Walk-through: an antibody Fv against a RelE/ParE family toxin

A phenylalanine stands out on the surface studied here. It sits in a loop of the target, a type II toxin-antitoxin system toxin of the RelE/ParE family from Cyanobacteriota, and its large, flat, greasy side chain is open to a partner. Around it lie a helix with acidic and small residues, a strand with arginines, and a loop with two neighbouring lysines. In nature, toxins of this kind are held in check by a partner antitoxin. The binder is an antibody Fv, with a heavy chain (HC) and a light chain (LC). Both the structures and the binding outcomes described below are computed by a structure prediction model; none has been measured.

Target: MSANLPIFLDSRAEEDLDAAAQWYAQQSAELALEFLDAVDAAFGFIAQFSKAGREVADGIRRVLTKKFPFCVYYKVDDGQVVIVAVLHFRRSPEAWQQRLE

Starting design: VH: QVQLVQSGGGVVQPRRSLRLSCAASGFTFYLYPMHWVRQAPGKGLEWVAVIGGKDGDQYYADSVKGRFTVSRDNSKNTLYLQMNSLRAEDTSVYYCARDYWYVQDEPGGLNLLPTWGQGTLVTVSS VL: QPVLTQPPSASGSPGQRVTISCSGSSSNIGNTDVNWYQQLPGTAPKLLIYSDNARPSGVPDRFSGSKSGTSASLAISGLQSEDEAVYYCAARDRDLKGGVVFGGGTKLTVL

This is the structural model for those sequences.
Amino acid sequence: MSANLPIFLDSRAEEDLDAAAQWYAQQSAELALEFLDAVDAAFGFIAQFSKAGREVADGIRRVLTKKFPFCVYYKVDDGQVVIVAVLHFRRSPEAWQQRLE
Amino acid sequence: QVQLVQSGGGVVQPRRSLRLSCAASGFTFYLYPMHWVRQAPGKGLEWVAVIGGKDGDQYYADSVKGRFTVSRDNSKNTLYLQMNSLRAEDTSVYYCARDYWYVQDEPGGLNLLPTWGQGTLVTVSS
Amino acid sequence: QPVLTQPPSASGSPGQRVTISCSGSSSNIGNTDVNWYQQLPGTAPKLLIYSDNARPSGVPDRFSGSKSGTSASLAISGLQSEDEAVYYCAARDRDLKGGVVFGGGTKLTVL
């Protein structure tokens, strides 16, 4: 269990995360914290096991968050994990695909 | 740092009961599926049971179904294995191990076990 | 309960390459990821390979995994004395709901 890959969030992924966390916070502060815990756990998993996520396009993989209906989309560039999107699973593929251009 | 520290083993007579504990630290315990895996002396690894993360289901190997119960107390970050009606063939080192979630419609987890407890010996002997 | 088949033992001299086979079926290896574990004497198993052929951080690149059909293989190049251990393959199985099917283990001796 040595060093994990560094994680970098694309600015649009940061916006995704902020928007979702804010939406859950309107329900309750506890729910927002649980959501952020689930996302953080997904990031930790990706940093440690970057090849275990489901490949959804060439070089793009995803993992699911626990309990929350979100997908974390990522790629590995030069030994680094880049989080491309954190989106509700019902969002169309175009939502993250457009960020690859 | 992620740790699983086990306790509760020992020598017991057949048909008696024993409860094993596995204390977790360094991670958000309630999110993770947790497994029990055992190893009889001089033998290989045998999967025993899994309990999903918060509100997750339990699944058991046929050899222990009806006799063993896996449970968790998320407020204490502790995993348990209640072993009833013990038999000589249950003699093993018992390991707890952390898994990861998967697609929501999959039983248990990913079945990827990078983190294990140190093992607890249970001996069932007359 | 389904079982993955491994040779019970393997051996090699320092610097050599050894391979350990793991045979399963379409209910497990043929349709799921294969992981490999190393168990040093007196210790808990340690994850060595995940997703058929990927190494966790900290596992040397002289360990490699591969899969073809319903069989998997672990290769160890540049064999070292500390590689003396028991090696297990593992996979999900359609008939073992929620569980992990392990191979019987291969005891590697370094001569």
């Amino acid at each position: 269990m040595s060093a994990n890959l560094p994680i970098f969030l694309d600015s649009r992924a940061e916006e995704d995360l902020d928007a979702a966390a804010q939406w859950y916070a309107q329900q309750s502060a506890e729910l927002a914290l649980e959501f952020l815990d689930a996302v953080d756990a997904a990031f930790g998993f990706i940093a440690q096991f970057s090849k275990a996520g489901r490949e959804v396009a060439d070089g793009i993989r995803r993992v699911l968050t626990k309990k929350f209906p979100f997908c974390v989309y990522y790629k590995v560039d030069d030994g680094q994990v880049v989080i491309v999107a954190v989106l509700h699973f019902r969002r169309s593929p175009e939502a993250w695909q457009q960020r690859l251009e | 740092q992620v740790q699983l520290v086990q306790s509760g083993g020992g020598v017991v007579q057949p048909r008696r009961s024993l409860r094993l504990s596995c204390a977790a630290s360094g991670f958000t315990f309630y999110l993770y599926p947790m497994h029990w895996v055992r190893q009889a002396p001089g033998k290989g690894l045998e999967w025993v049971a899994v309990i999903g993360g918060k509100d997750g289901d339990q699944y058991y190997a046929d050899s222990v179904k009806g006799r063993f119960t896996v449970s968790r107390d998320n407020s204490k970050n502790t995993l348990y294995l209640q072993m009833n009606s013990l038999r000589a063939e249950d003699t093993s080192v018992y390991y707890c191990a952390r898994d990861y979630w998967y697609v929501q419609d999959e039983p248990g987890g990913l079945n990827l076990l990078p983190t294990w407890g140190q093992g607890t010996l249970v001996t069932v002997s007359s | 309960q389904p079982v993955l088949t491994q040779p019970p033992s393997a051996s090699g001299s320092p610097g050599q390459r050894v391979t350990i086979s793991c045979s399963g079926s379409s209910s497990n290896i043929g349709n799921t990821d294969v992981n490999w574990y190393q168990q040093l004497p007196g210790t808990a198993p340690k994850l060595l390979i995940y997703s058929d052929n990927a190494r966790p951080s900290g596992v040397p690149d002289r360990f490699s995994g591969s899969k073809s059909g319903t069989s998997a293989s672990l290769a160890i190049s540049g064999l070292q004395s500390e590689d003396e251990a028991v090696y297990y393959c593992a996979a999900r199985d359609r008939d073992l709901k929620g569980g992990v099917v392990f191979g019987g283990g291969t005891k590697l001796t370094v001569l």

Residues are numbered sequentially along each chain, not by an antibody scheme. The phenylalanine is target Phe49. In the starting model, HC Tyr100, Leu112 and Pro114, all in CDR-H3, lie against it, as do LC Leu47 and Tyr50. HC Leu31 in CDR-H1 touches target Asp37 and Lys66, HC Trp101 also covers Lys66, and HC Val103 meets Leu64. Each variant below is compared with the running best, which at first is this starting design.

1. The first variant carries the edit HC Leu112Gly, in CDR-H3. It is predicted to destabilize the complex strongly, so the starting design remains the running best. Leu112 rests on target Phe45 and Phe49, two aromatic side chains. Glycine has no side chain to offer them, and the model finds no placement for it that it trusts. The likely reason is the loss of greasy surface where the target is greasy.

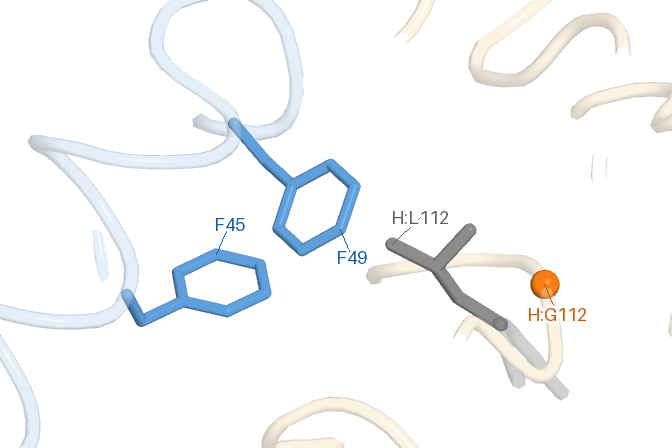
Close-up of the edit HC Leu112Gly, with the old side chain in gray, the new residue in orange and target Phe45 and Phe49 in blue. Throughout, dashed lines are the polar contacts of just the one model drawn; the text counts only contacts that most of the models share.

2. The next variant pairs HC Pro114Thr, in CDR-H3, with LC Ala54Leu, in CDR-L2. It is expected to reduce affinity, and the running best is unchanged. Pro114 lies against target Phe49, while Ala54 touches Lys51. Neither replacement is placed reliably, so the new contacts cannot be read. Threonine is more polar than proline and leucine is bulkier than alanine, but the variant does not show which edit matters.

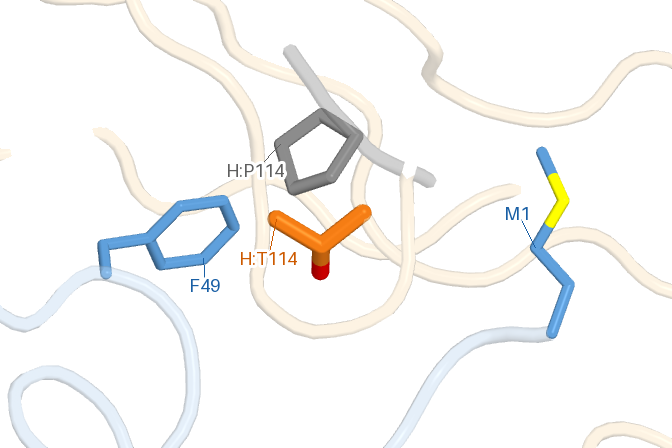
Close-up of the edit HC Pro114Thr, with target Met1 and Phe49.

3. Here the edit is HC Leu112His, at the CDR-H3 position already seen in the first variant. Again the complex is predicted to be strongly destabilized, and the starting design stays in place. Histidine has a sizeable ring, yet it is more polar than leucine, and its pose is not dependable. Taken with the glycine variant, this suggests that a greasy side chain, not just a filled space, suits target Phe45 and Phe49.

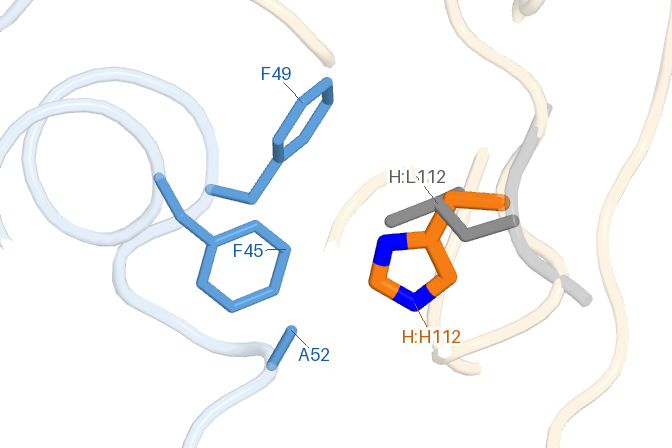
Close-up of the edit HC Leu112His, laid onto the earlier design's pose, with target Phe45, Phe49 and Ala52.

4. This variant has one edit, HC Leu31Phe, in CDR-H1. It is predicted to stabilize the complex and becomes the running best. Leu31 touched target Asp37 and Lys66; Phe31 keeps both and adds Ala38 and Ala41 on the helix. Elsewhere, HC Tyr102 gains contact with Ala42 and Phe45, and Val103 with Arg54, while Leu112 gives up Phe45 but not Phe49. The larger aromatic ring probably covers more of the helix's small residues.

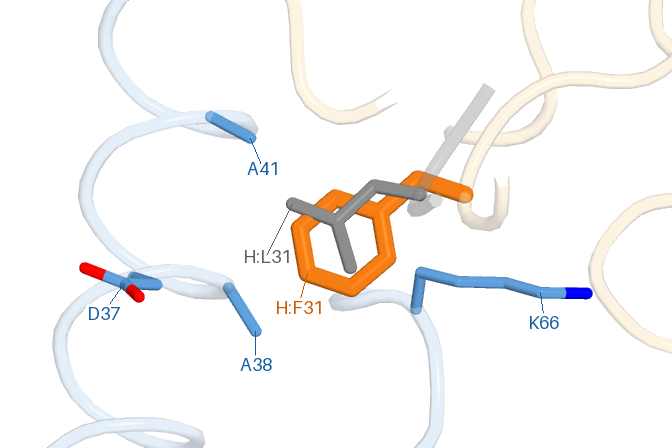
Close-up of the edit HC Leu31Phe, with target Asp37, Ala38, Ala41 and Lys66.

5. Two edits come together: HC Phe31Leu, in CDR-H1, which restores the starting residue, and HC Tyr100Ile, in CDR-H3. The variant is expected to reduce affinity by a large margin, so Phe31 and Tyr100 stay. Phe31 had been lying along the helix and Lys66, and Tyr100 against Phe45 and Phe49. Neither new side chain gets a trustworthy position. Both edits remove an aromatic ring, which may be the common thread, though their shares of the loss cannot be separated.

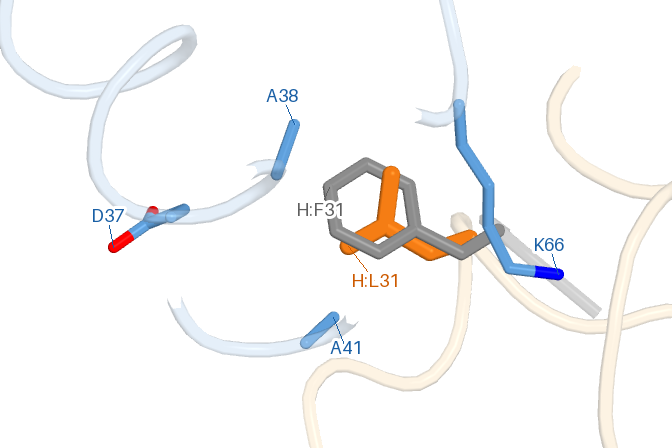
Close-up of the edit HC Phe31Leu, with target Asp37, Ala38, Ala41 and Lys66.

6. Four edits are made at once: HC Tyr102Ile and Val103Leu in CDR-H3, LC Tyr50Ile in the framework, and LC Ser57Leu in CDR-L2. A strongly destabilized complex is the prediction, and the running best is kept. Tyr102 had filled a pocket lined by target Ala41, Ala42, Phe45 and Val63, with a backbone-to-backbone hydrogen bond to Leu64. LC Tyr50 had covered Phe49, Lys51 and Ala52, and its side chain, like that of Ser57, had bonded to the target's backbone. Aliphatic replacements cannot make those side-chain hydrogen bonds, a plausible part of the loss. No single edit can be blamed, since none of the four is placed with confidence.

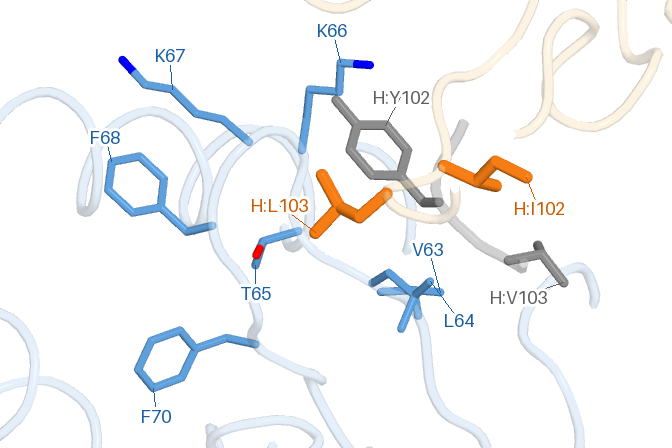
Close-up of the edits HC Tyr102Ile and Val103Leu, laid onto the earlier design's pose, with target Val63, Leu64, Thr65, Lys66, Lys67, Phe68 and Phe70.

7. This variant combines four HC edits: Pro33Asp in CDR-H1, and Trp101Gly, Gln104Asp and Gly108Asp in CDR-H3. It is expected to enhance affinity, and all four edits are carried forward with Phe31. Gln104 had a hydrogen bond to target Arg54; Asp104 forms a salt bridge with it and also touches Leu64. Gly101 drops the old tryptophan's contact with Lys66. Asp33 has no lasting contact, and Asp108 only grazes Arg54. Nearby, HC Tyr30 reaches Lys67, HC Tyr32 reaches Lys66, and LC Pro56 reaches Phe49, whereas Val103 loses Arg54 and Leu110 loses Phe45. Acidic side chains suit this basic surface, a reasonable explanation that the grouped edits cannot prove.

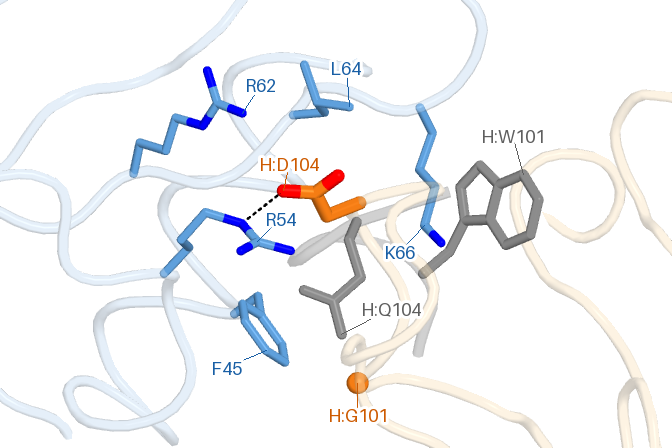
Close-up of the edits HC Gln104Asp and Trp101Gly, with target Phe45, Arg54, Arg62, Leu64 and Lys66.

8. The edits are HC Asp105His, in CDR-H3, and LC Tyr50Phe, in the framework. Together they are predicted to destabilize the complex, and neither is kept. Position 105 has no steady contact with the target before or after. Phe50 still covers target Phe49, Lys51 and Ala52, but it lacks the tyrosine's hydroxyl, and the hydrogen bonds to the backbone of Ser50 and Lys51 disappear. HC Leu112 regains Phe45, without rescuing the variant. The missing hydroxyl is the likelier cause, although the histidine is not ruled out.

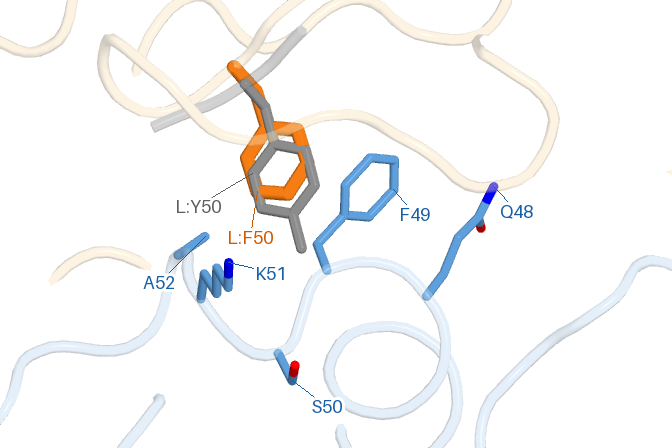
Close-up of the edit LC Tyr50Phe, with target Gln48, Phe49, Ser50, Lys51 and Ala52.

9. Two tyrosines become arginines: HC Tyr30Arg, in CDR-H1, and HC Tyr100Arg, in CDR-H3. Reduced affinity is expected, and the running best holds. The binder takes up a different pose. Tyr30 had been against target Lys67, but Arg30 merely skims Phe49. Tyr100 leaves Phe45 and Phe49; in its place Arg100 touches Leu64, and its side chain bonds to the backbone of Thr65 and Phe68. Added positive charge near a lysine-bearing loop is a probable handicap, with the two edits unresolved.

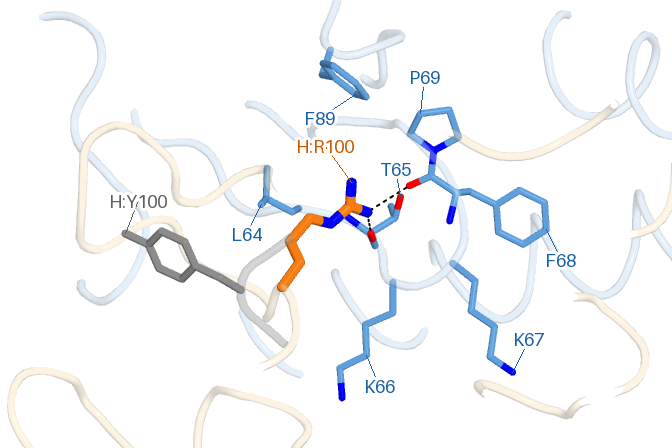
Close-up of the edit HC Tyr100Arg, with the old binder laid onto the new pose and target Leu64, Thr65, Lys66, Lys67, Phe68, Pro69 and Phe89.

10. A single edit, HC Tyr100Thr, returns to that CDR-H3 position. Affinity is expected to stay about the same, so the running best is not replaced. Tyr100 touches target Phe45 and Phe49; the smaller Thr100 keeps only Phe45. Other binder residues also cover Phe49, which may be why losing this one contact costs little.

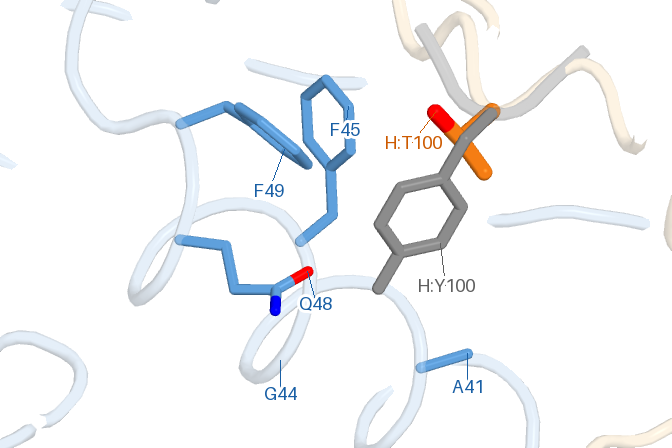
Close-up of the edit HC Tyr100Thr, with target Ala41, Gly44, Phe45, Gln48 and Phe49.

11. This variant joins HC Phe31Trp, in CDR-H1, to HC Gly101Lys, in CDR-H3. It is predicted to stabilize the complex further, and both edits enter the running best. Trp31 stays on target Asp37, Ala38 and Lys66, though no longer on Ala41 or Lys67. Lys101 makes a hydrogen bond to Lys66 through its own backbone, so its charged side chain is not what forms that bond. HC Tyr100 gains a hydrogen bond to Gln48, while Tyr30 loses its packing against Lys67 and Asp104 its touch on Leu64. A broad aromatic ring still seems to suit the spot beside Lys66, but the gain belongs to the pair.

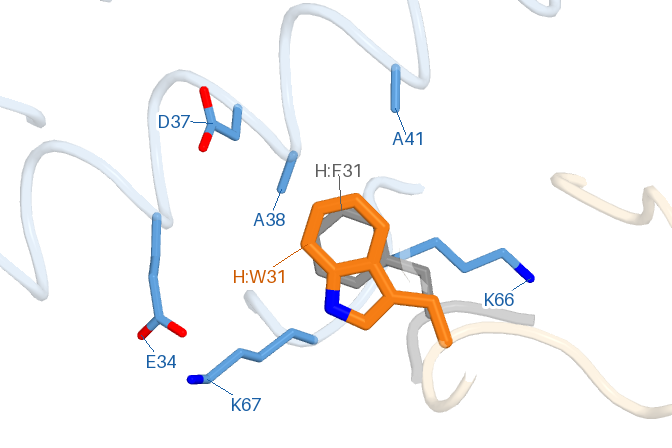
Close-up of the edit HC Phe31Trp, with target Glu34, Asp37, Ala38, Ala41, Lys66 and Lys67.

12. The edit is HC Trp31Ile, alone, in CDR-H1. The variant is predicted to destabilize the complex greatly, and Trp31 is retained. Ile31 touches the same target residues, Asp37, Ala38 and Lys66, but the whole pose shifts. HC Asp33 gains a salt bridge with Lys66, and Tyr100 moves onto Lys66 and the backbone of Leu64. In exchange, Tyr30 loses a hydrogen bond to Lys67, Tyr32 its contact with Lys66, and Tyr100 its bond to Gln48. Isoleucine is greasy but not aromatic, which suggests that the ring itself matters here.

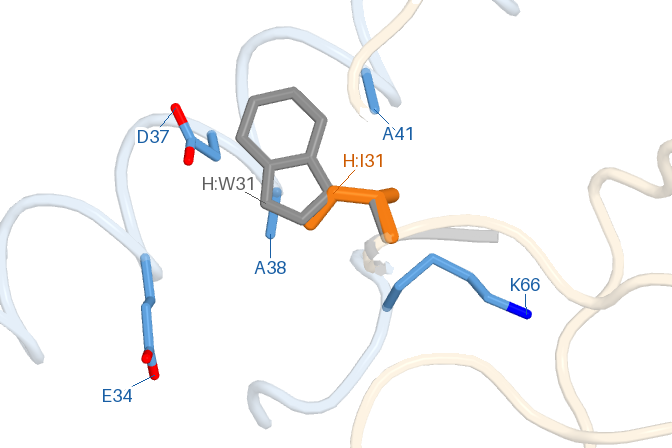
Close-up of the edit HC Trp31Ile, with the old binder laid onto the new pose and target Glu34, Asp37, Ala38, Ala41 and Lys66.

13. Now the edit is HC Leu110Ile, in CDR-H3. No clear change in affinity is expected, and the running best stands. Leu110 only brushes target Ala52, and Ile110 has no lasting contact. LC Ser51 gains a hydrogen bond to the backbone of Lys51, while HC Tyr30 loses its bond to Lys67. Swapping two greasy side chains of equal size at the edge of the interface plausibly matters little.

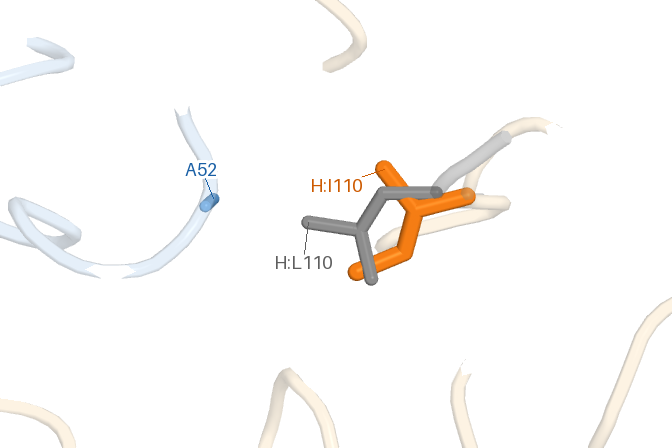
Close-up of the edit HC Leu110Ile, with target Ala52.

14. HC Trp31Asn, in CDR-H1, is combined with LC Ser57Val, in CDR-L2. The variant is expected to reduce affinity sharply, and neither edit is adopted. Asn31 keeps target Lys66 but loses the helix residues Asp37 and Ala38. Val57 does the opposite, extending from Ala3 to Asn4 and Leu5. HC Asp104 also regains Leu64, but the hydrogen bonds from Tyr30 to Lys67 and from Tyr100 to Gln48 are gone. The small, polar asparagine is a likely contributor, in line with the isoleucine result, though valine's effect is not isolated.

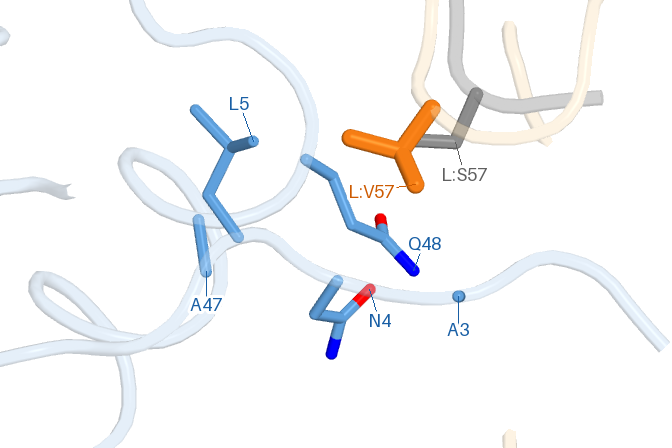
Close-up of the edit LC Ser57Val, with target Ala3, Asn4, Leu5, Ala47 and Gln48.

15. Two CDR-H1 edits, HC Trp31Asp and HC Tyr32Asp, make up this variant. It is predicted to be strongly destabilizing, and the running best persists. Asp32 forms a salt bridge with target Lys66, where Tyr32 had packed. Asp31, however, barely reaches Lys66 and Lys67 and abandons Asp37 and Ala38. Tyr100 also loses Phe49 and Gln48, and Tyr30 loses Lys67, despite new contacts from Asp104 and LC Ser57. One new charge pair apparently does not repay the lost aromatic surface; the two edits remain entangled.

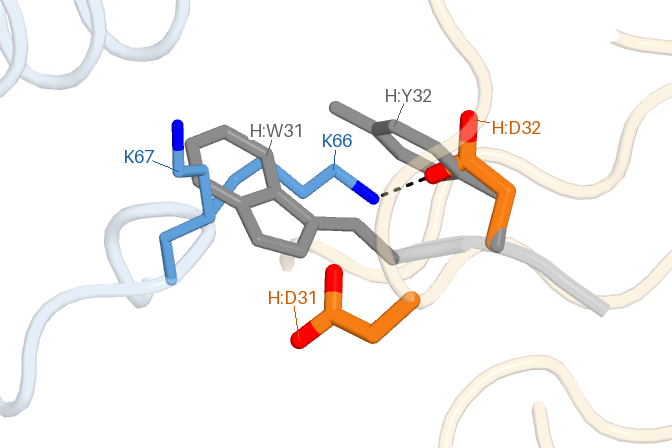
Close-up of the edits HC Trp31Asp and Tyr32Asp, with the old binder laid onto the new pose and target Lys66 and Lys67.

16. Four edits are combined: HC Tyr30His in CDR-H1, HC Tyr102Thr and Val103Ile in CDR-H3, and LC Ser51Asn in CDR-L2. Affinity is expected to fall steeply, and none is carried forward. Tyr102 had filled the pocket of target Ala41, Ala42, Phe45 and Val63; Thr102 touches only Leu64. His30 loses the bond to Lys67, and Ile103 turns to Lys66 and Lys67. Asn51 gains a hydrogen bond to the backbone of Lys51, but HC Asp104 loses its salt bridge with Arg54. Threonine is too small to replace the tyrosine's ring, probably one reason among several.

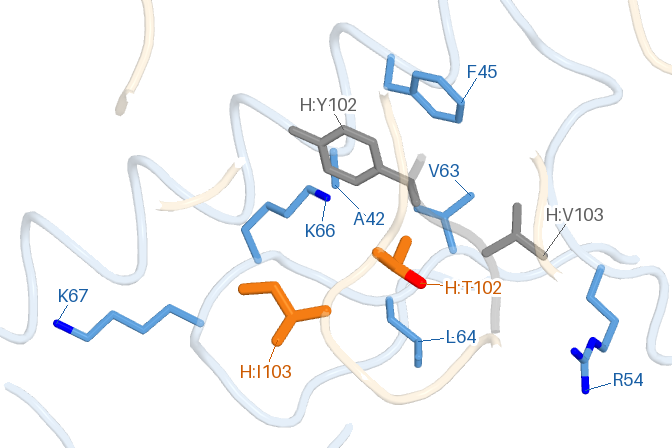
Close-up of the edits HC Tyr102Thr and Val103Ile, with target Ala42, Phe45, Arg54, Val63, Leu64, Lys66 and Lys67.

The overall best is therefore the variant from paragraph 11. Relative to the starting design it carries HC Leu31Trp, Pro33Asp, Trp101Lys, Gln104Asp and Gly108Asp, and it is predicted to stabilize the complex by a large margin.

Final design: VH: QVQLVQSGGGVVQPRRSLRLSCAASGFTFYWYDMHWVRQAPGKGLEWVAVIGGKDGDQYYADSVKGRFTVSRDNSKNTLYLQMNSLRAEDTSVYYCARDYKYVDDEPDGLNLLPTWGQGTLVTVSS VL: QPVLTQPPSASGSPGQRVTISCSGSSSNIGNTDVNWYQQLPGTAPKLLIYSDNARPSGVPDRFSGSKSGTSASLAISGLQSEDEAVYYCAARDRDLKGGVVFGGGTKLTVL

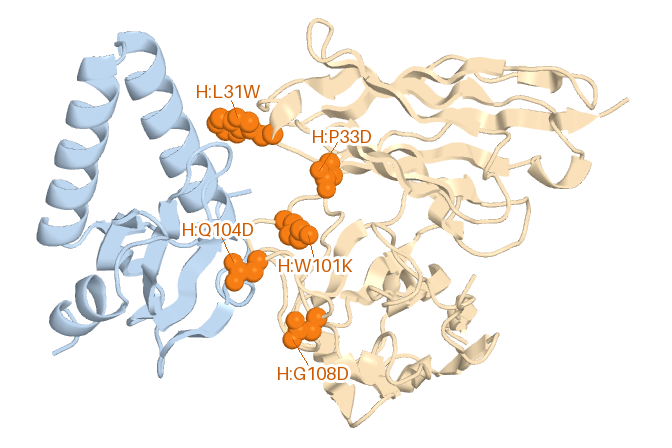
The whole final complex, with the target in pale blue, the binder in pale orange and the side chains that differ from the start as orange spheres.

What does this target want from a binder? The predictions favor a large aromatic side chain at HC 31, against Asp37, Ala38 and Lys66. Phenylalanine improves on leucine and isoleucine fails in place of tryptophan, both as single edits; asparagine and aspartate also fare badly, but in company. At HC 112 they favor a greasy leucine facing Phe49, since glycine and histidine each do badly alone.

Other lessons are less certain. Tyrosine at HC 102 fills the pocket around Ala42 and Phe45, and both variants that replace it lose heavily, always with other edits. Aspartate at HC 104 suits Arg54 and Arg62, though it arrived in a group. LC Tyr50 appears to need both its ring, over Phe49, and its hydroxyl, for the loop's backbone.

Some positions are forgiving: HC 100 accepts threonine and HC 110 accepts isoleucine with little change, and HC 101 does not need its original tryptophan. The effects of changing HC Pro114, LC Ala54 and LC Ser57 remain unresolved. The things to avoid, as far as the predictions go, are small or polar side chains at HC 31, loss of the greasy contact at HC 112, and trading aromatic cover for a lone salt bridge to Lys66.